Biochemist: The target is a stress-response A/B barrel domain-containing protein from Thermothelomyces, with this sequence: MPVLQRDTLFKLAGGNKQDRDRLIEAYQVLAREARKDGKPYIADVEVRPLLDHKASQGYTLRARTSFASAEDMRYFDSECPAHKALKERVMSLGSVLAPPLVLVTELEESV

The starting nanobody, numbered sequentially along its chain, is: EVQLVESGGGVVQPGGSLRLSCVASRINLKDYVMAWYRQTPGNQRDWLATIDIKGGTKYADSVKGRFTVSRDNAKNTVYLQMNSLRPEDTALYYCRDFFAGYWGQGTLVTVSS

Here is the predicted structure of the unmutated complex.
């Protein structure tokens, strides 16, 4: 079964550590509360600060969500109430001004 | 397929005003955080303004006091009112869902005497 990884990269203006910690907490809430048909469906949630590196183009936080199927990711993108609540929490942070960069990859099963 | 269409660009003299529109299909904009950006050739897109679901607004310092973002949910449209336009405001202007990654064609604003 393919596993989809959805990386969301944030730029927090001025490297704001308080907003970083609040965003990390918001993803912890997402991990606890996200449901599809009454069941947890996000296979993994991992949020990490990014080290300052010139090639990182100012991104400061990576939030990774993993899904067992494309339908689960579509639900996350379009319908999930917990994800919508996360987006509202993000907008309450003063330092998230640039759109996040979203990268999606498909992980193949071991050969 | 969700589409966002920008319009209202044109040629205007310095000090003039324009109102840009961003009309959506297949989604209700009232449920989305919407943002405006602009781009000049050879440069990255610059954030200008954001309007959140509850109607809260934020602005880049370069446009604060001159530009106003607003939403008309009955028309499924987000607007950018641009006043006191300057030659440096000449750019392609884009709207988007802040969290979704699609860029449209944009609408061209030219400020020239």
């Amino acid at each position: 079964m393919p596993v989809l990884q959805r990386d969301t990269l944030f730029k927090l203006a001025g490297g704001n550590k308080q907003d970083r910690d609040r965003l990390i907490e918001a993803y912890q809430v997402l991990a606890r509360e996200a449901r599809k048909d009454g069941k947890p469906y996000i296979a993994d949630v991992e949020v990490r600060p990014l080290l300052d590196h010139k090639a990182s183009q100012g991104y400061t936080l990576r939030a990774r969500t993993s899904f067992a199927s494309a339908e689960d990711m579509r639900y996350f993108d379009s319908e999930c109430p917990a994800h919508k609540a996360l987006k509202e929490r993000v907008m309450s942070l003063g330092s998230v001004l640039a759109p996040p960069l979203v990268l999606v990859t498909e992980l193949e099963e071991s050969v | 397929e969700v589409q966002l269409v920008e319009s209202g660009g044109g040629v205007v003299q310095p000090g003039g005003s324009l109102r840009l529109s961003c009309v959506a299909s297949r989604i209700n904009l009232k449920d989305y955080v919407m943002a405006w950006y602009r781009q000049t050739p050879g440069n990255q897109r610059d954030w200008l303004a954001t309007i959140d679901i509850k109607g809260g607004t934020k602005y880049a310092d370069s446009v604060k006091g001159r530009f106003t973002v607003s939403r008309d949910n009955a028309k499924n449209t987000v607007y950018l009112q641009m006043n006191s336009l300057r030659p440096e405001d000449t750019a392609l202007y884009y709207c988007r869902d802040f969290f979704a990654g699609y860029w449209g064609q944009g609408t061209l604003v030219t400020v020239s005497s």

Structural biologist: All structures and effects on binding here are computed estimates, untested by experiment.

Biochemist: The first round changes the binder's CDR3: R to S at position 96 and F to L at position 99. Is that an upgrade?

Structural biologist: No, a predicted downgrade. Binder R96 originally touches target P99, while F99 lies against target K87, V90, M91 and P100. The variant has no reliable modeled placement, and either mutation could be responsible.

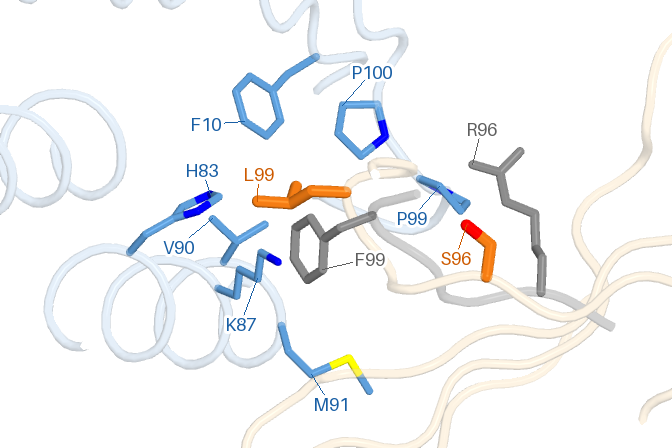
F99L and R96S near target K87, M91, P99 and P100, with old side chains gray, new ones orange and target residues blue. Here and below, any dashes link polar atoms that lie close in one sampled model; the discussion ignores those that don't recur across predictions.

Biochemist: Verdict on V to I at position 33, in CDR1, with F to I at position 98, in CDR3?

Structural biologist: Detrimental, by prediction. Binder V33 touches target M91, and F98 spans M91 and the target loop from V96 to P100. The binding mode becomes uncertain, perhaps because isoleucine cannot replace that broad ring.

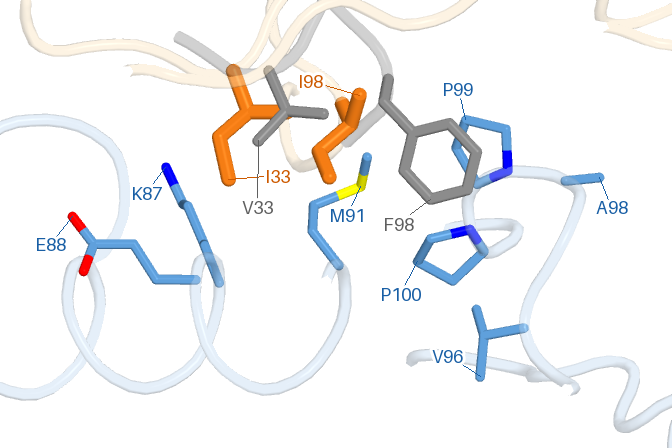
F98I and V33I near target M91, V96, A98 and P99.

Biochemist: How would you classify F to L at position 98 with F to Y at position 99?

Structural biologist: Detrimental to predicted affinity. Both phenylalanines cover target M91 and P100, and changing them together leaves no dependable pose. The starting design stays.

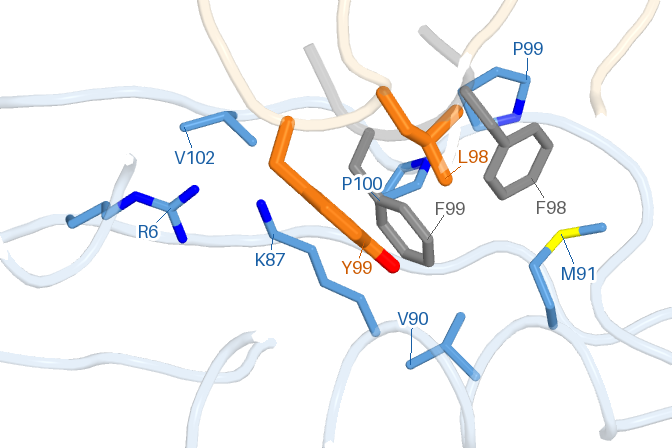
F99Y and F98L near target K87, M91, P99 and P100.

Biochemist: Rate R to F at position 96 alone.

Structural biologist: It hurts in the prediction. Arginine rests against target P99, and although aromatic rings often suit proline, this variant cannot be placed with confidence. The contacts don't say why.

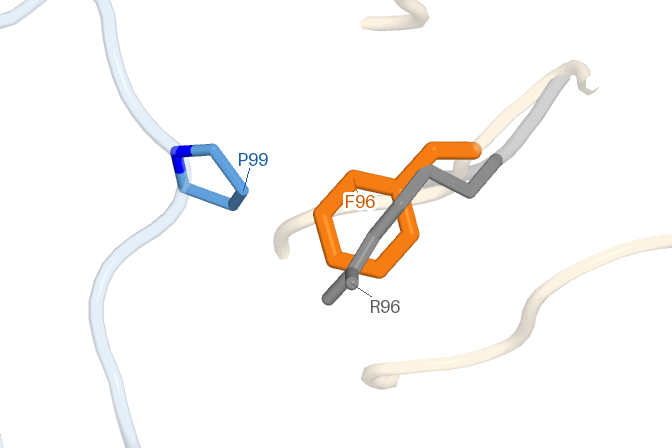
R96F laid onto the earlier design's pose, beside target P99.

Biochemist: Would F to W at position 99 help or hurt?

Structural biologist: Help, as modeled. Tryptophan keeps the contacts with target K87, V90, M91 and P100 and also reaches F10, on a strand. Its larger ring probably fills this mostly nonpolar site more fully. This becomes the best design so far.

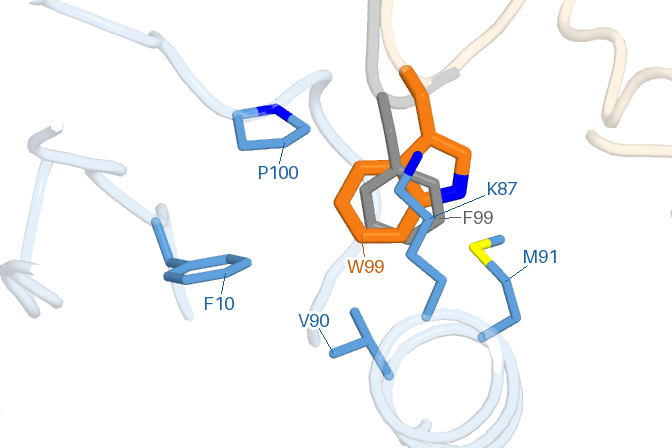
F99W among target F10, K87, V90, M91 and P100.

Biochemist: Does K to R at position 58, with W to L at position 99, leave binding better or worse?

Structural biologist: Much worse, computationally. Binder K58, in CDR2, donates hydrogen bonds to the backbone of target M91 and L93. That lysine and the tryptophan go together, and no convincing complex emerges, so I can't divide the blame.

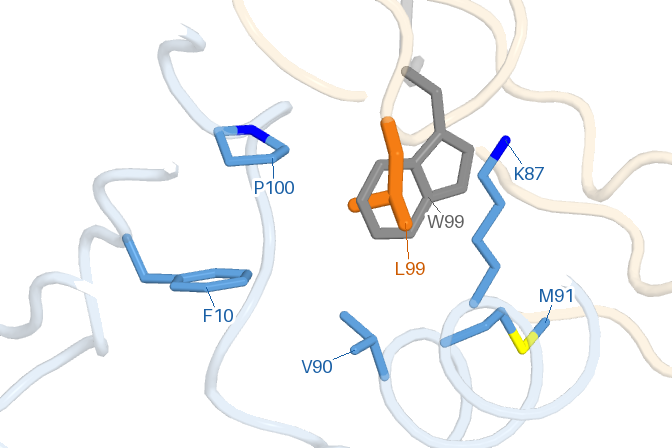
W99L among target F10, K87, V90, M91 and P100.

Biochemist: Is F to G at position 98 an upgrade?

Structural biologist: No, a predicted downgrade, with an uncertain pose. Glycine has no side chain to cover target M91 and the neighboring loop, and it may also loosen CDR3.

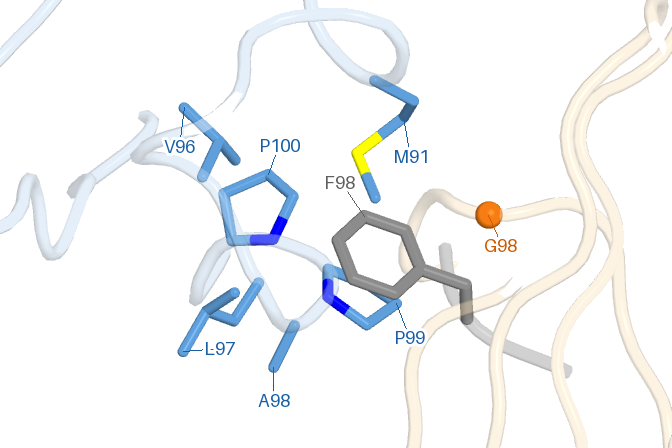
F98G near target M91 and V96 through P100.

Biochemist: Verdict on W to N at position 99?

Structural biologist: Strongly detrimental in the model, which finds no trustworthy placement. A small polar amide is presumably a poor substitute for the ring lying against target F10, V90 and M91.

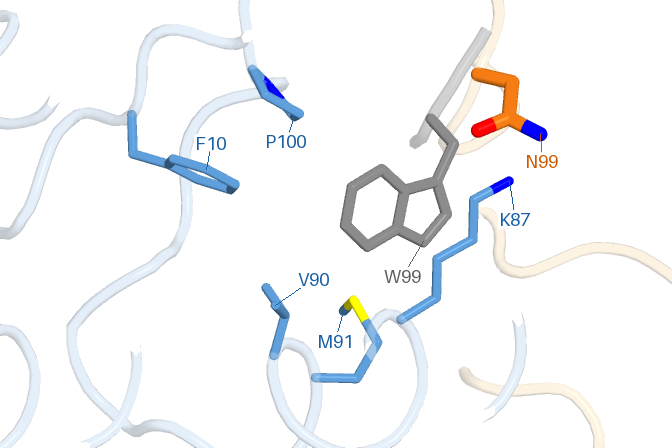
W99N laid onto the earlier design's pose, near target F10, V90 and M91.

Biochemist: Classify I to R at position 53, in CDR2, with R to T at position 96.

Structural biologist: Strongly enhancing, by prediction. Binder I53 has no consistent contact, whereas R53 forms a salt bridge with target E88. T96 gives up arginine's contact with target P99, which binder A35 now touches. Binder W47 gains target A98, and T50 hydrogen-bonds to the backbone of target L97, though F98 loses touch with L97. Neither mutation can take sole credit, and both carry forward.

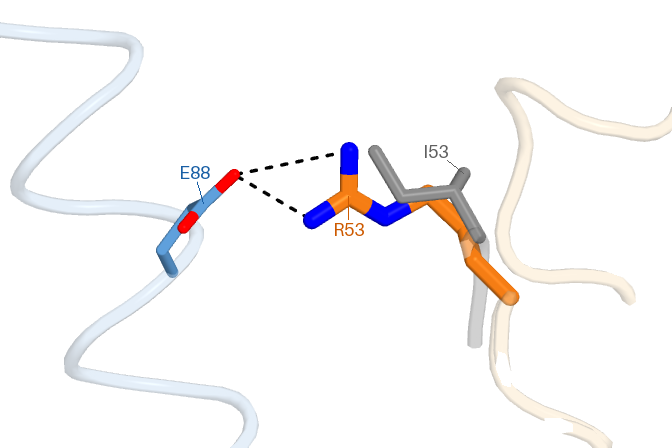
I53R beside target E88.

Biochemist: Rate A to I at position 35 with R to K at position 53.

Structural biologist: The pair is predicted to hurt badly. Binder I35 still touches target P99, but K53 doesn't keep the E88 salt bridge, and binder K58 loses its bond to target L93. Crowding by isoleucine or lysine's shorter reach could contribute.

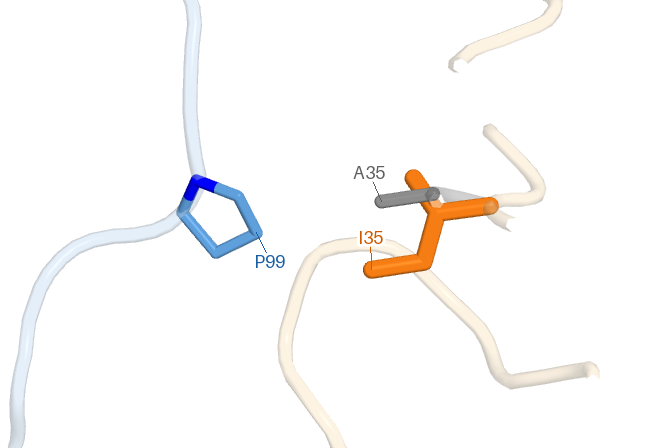
A35I beside target P99.

Biochemist: Would F to L at position 98, on its own, help or hurt?

Structural biologist: Hurt, and greatly, in the prediction. Phenylalanine covers target M91, A98, P99 and P100; with leucine, the pose is unresolved. Hydrophobicity alone seems insufficient without the flat ring.

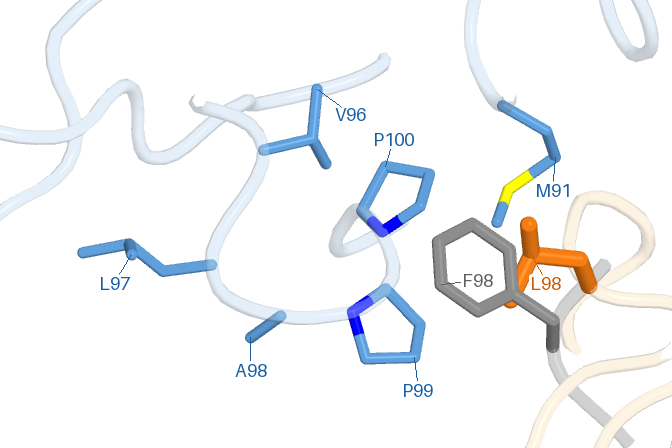
F98L near target M91, A98, P99 and P100.

Biochemist: Tell me whether V to D at position 33, with G to N at position 56, makes binding better or worse.

Structural biologist: Better, as computed. Binder D33 touches target M91 just as valine does, and binder D52 now joins it. Position 56, in CDR2, has no stable contact before or after, and the salt bridge from binder R53 to target E88 disappears. The contacts don't really explain the gain, but this is now the best design so far.

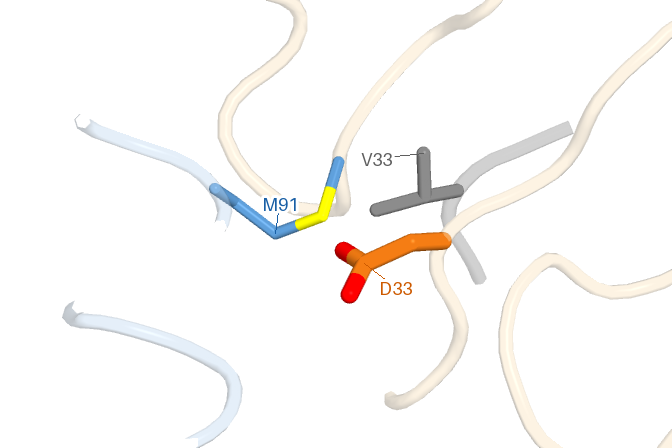
V33D beside target M91.

Biochemist: Is T to S at position 50, with K to A at position 58, an upgrade?

Structural biologist: No, a modeled downgrade. Serine keeps the hydrogen bond to target L97. Alanine still touches L97 but cannot make lysine's bonds to the backbone of target M91, L93 and V96. That loss is the likelier cause, and extra contacts from binder W47 and F98 don't compensate.

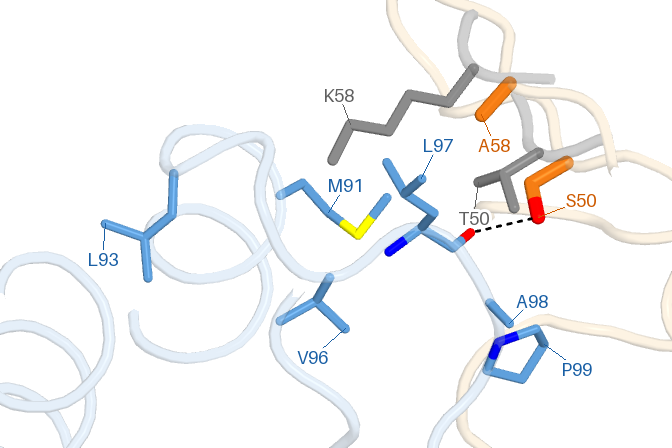
K58A and T50S near target M91, L93, V96 and L97.

Biochemist: Verdict on F to R at position 98?

Structural biologist: Highly detrimental by prediction, with no credible pose. Arginine would bring a charge to the nonpolar patch of target M91, A98, P99 and P100, which offers no acidic partner.

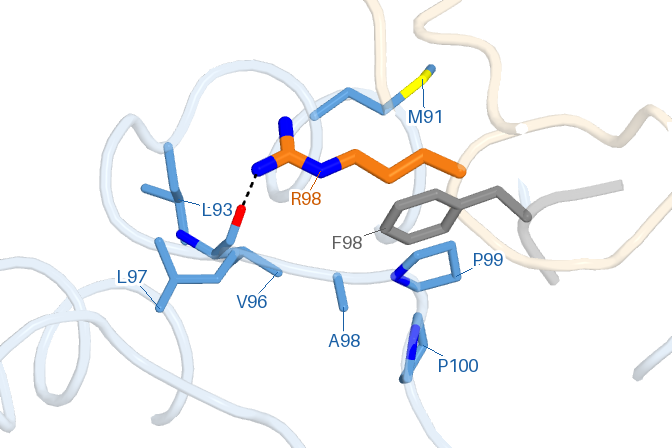
F98R near target M91, A98, P99 and P100.

Biochemist: Classify D to I at position 33 with W to Y at position 99.

Structural biologist: Strongly detrimental to expected affinity. Binder I33 keeps target M91 and adds K87. Y99 keeps K87 and P100 but trades F10, V90 and M91 for T8 and V102, and binder F98 loses target A98. The salt bridge to target E88 returns without rescuing the design.

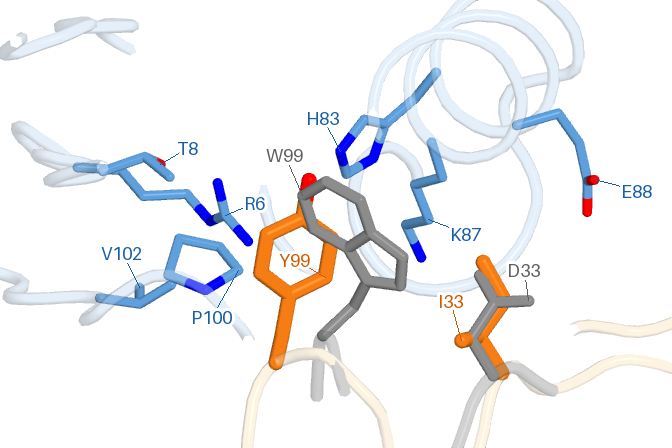
W99Y and D33I near target T8, K87, P100 and V102.

Biochemist: Rate T to A at position 50 with D to T at position 52.

Structural biologist: It hurts, in the model. Binder T52 maintains the contact with target M91, but A50, lacking a hydroxyl, loses the hydrogen bond and only grazes target L97. Binder A35 also leaves target P99, while W47 and F98 gain loop contacts. The missing bond is a plausible cause.

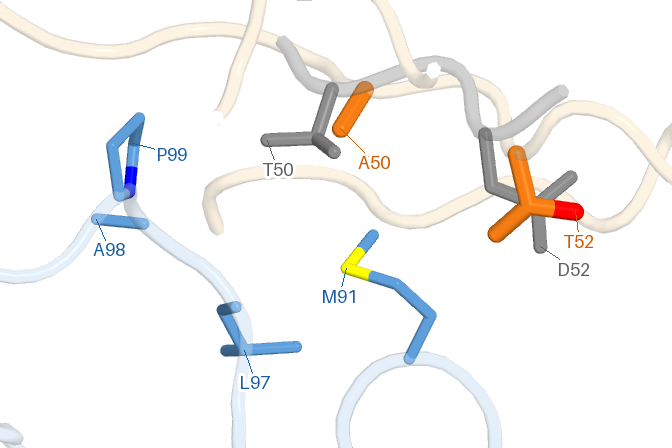
T50A and D52T near target M91, L97, A98 and P99.

Biochemist: Would N to D at position 28, with D to A at position 52, help or hurt?

Structural biologist: Neither, really; predicted binding is about equal. Binder position 28 makes no lasting contact either way, A52 still touches target M91, and N56 gains a hydrogen bond to M91's backbone. The acid at 52 looks dispensable here, but neither mutation is kept.

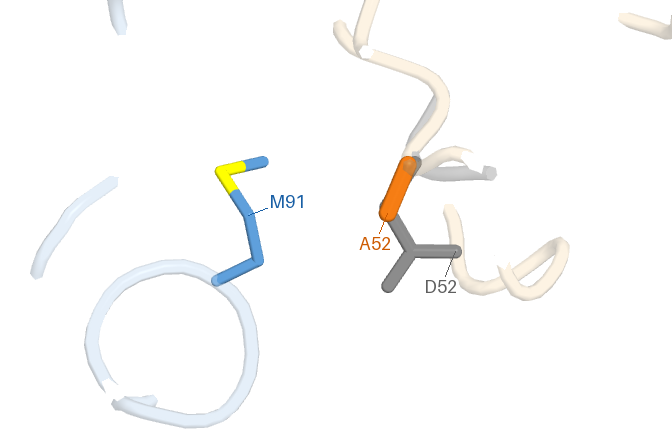
D52A beside target M91.

Biochemist: Does F to E at position 98 leave binding better or worse?

Structural biologist: Far worse, by prediction, and without a reliable pose. Burying a carboxylate against target M91 and the prolines is probably costly, on top of losing the ring.

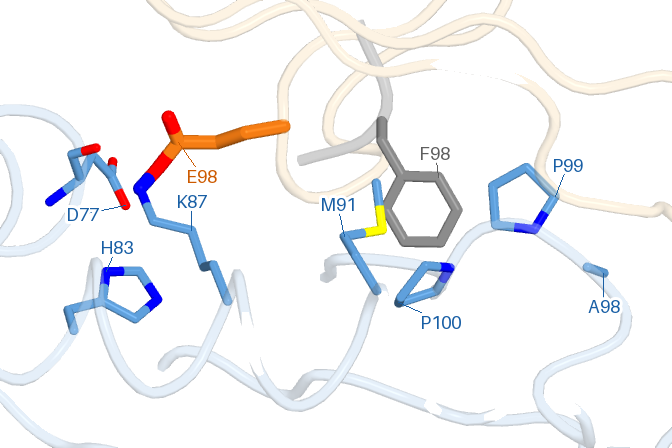
F98E near target M91, A98, P99 and P100.

Biochemist: Is W to Y at position 99, alone, an upgrade?

Structural biologist: No, a large predicted downgrade. Tyrosine retains target K87 and P100 but loses F10, V90 and M91, although binder F98 picks up target V96 and L97. A smaller ring with a polar tip apparently fits this site poorly.

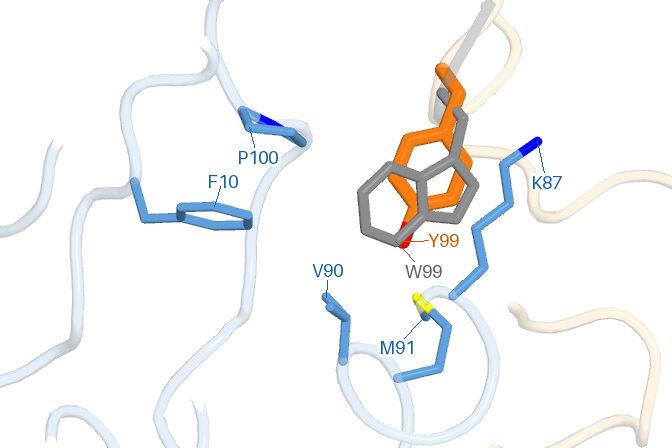
W99Y among target F10, K87, V90, M91 and P100.

Biochemist: Which design comes out best overall?

Structural biologist: The one with binder D33, R53, N56, T96 and W99. It is predicted to bind far better than the start, with a confidently modeled interface. Its sequence is: EVQLVESGGGVVQPGGSLRLSCVASRINLKDYDMAWYRQTPGNQRDWLATIDRKGNTKYADSVKGRFTVSRDNAKNTVYLQMNSLRPEDTALYYCTDFWAGYWGQGTLVTVSS

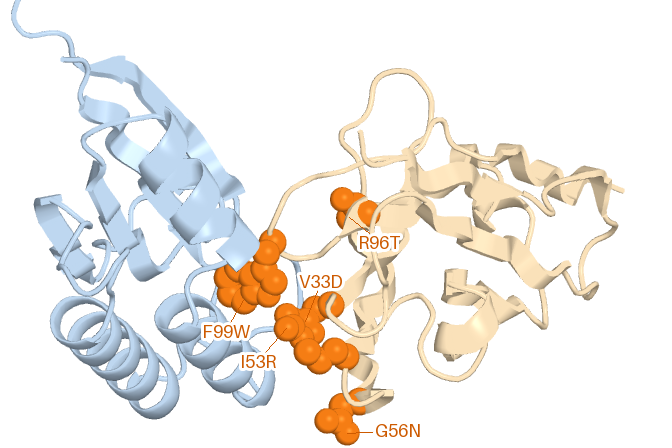
The final complex, with the target pale blue, the binder pale orange and side chains that differ from the start as orange spheres.

Biochemist: So what does this target want from a binder?

Structural biologist: The predictions favor aromatic cover for the nonpolar surface around target M91, P99 and P100. At binder position 98 that means phenylalanine, since glycine, leucine, arginine and glutamate each do worse. At 99 it means tryptophan, which reaches target F10 and outperforms phenylalanine, tyrosine and asparagine.

Around that core, they favor hydrogen-bond donors for the target's exposed backbone: lysine at binder position 58 and a hydroxyl at 50. Binder Y37, W47 and the small A35 line the target's L97 to P99 loop, while D33 and D52 flank M91. The evidence there is softer, because those mutations come in pairs, and Y37 and W47 are never varied.

The pairings of R53 with T96 and D33 with N56 are favored too, though the salt bridge to target E88 looks optional. Above all, the predictions argue against shrinking either aromatic side chain, putting a charge at binder position 98, or giving up the hydrogen bonds to the target's backbone.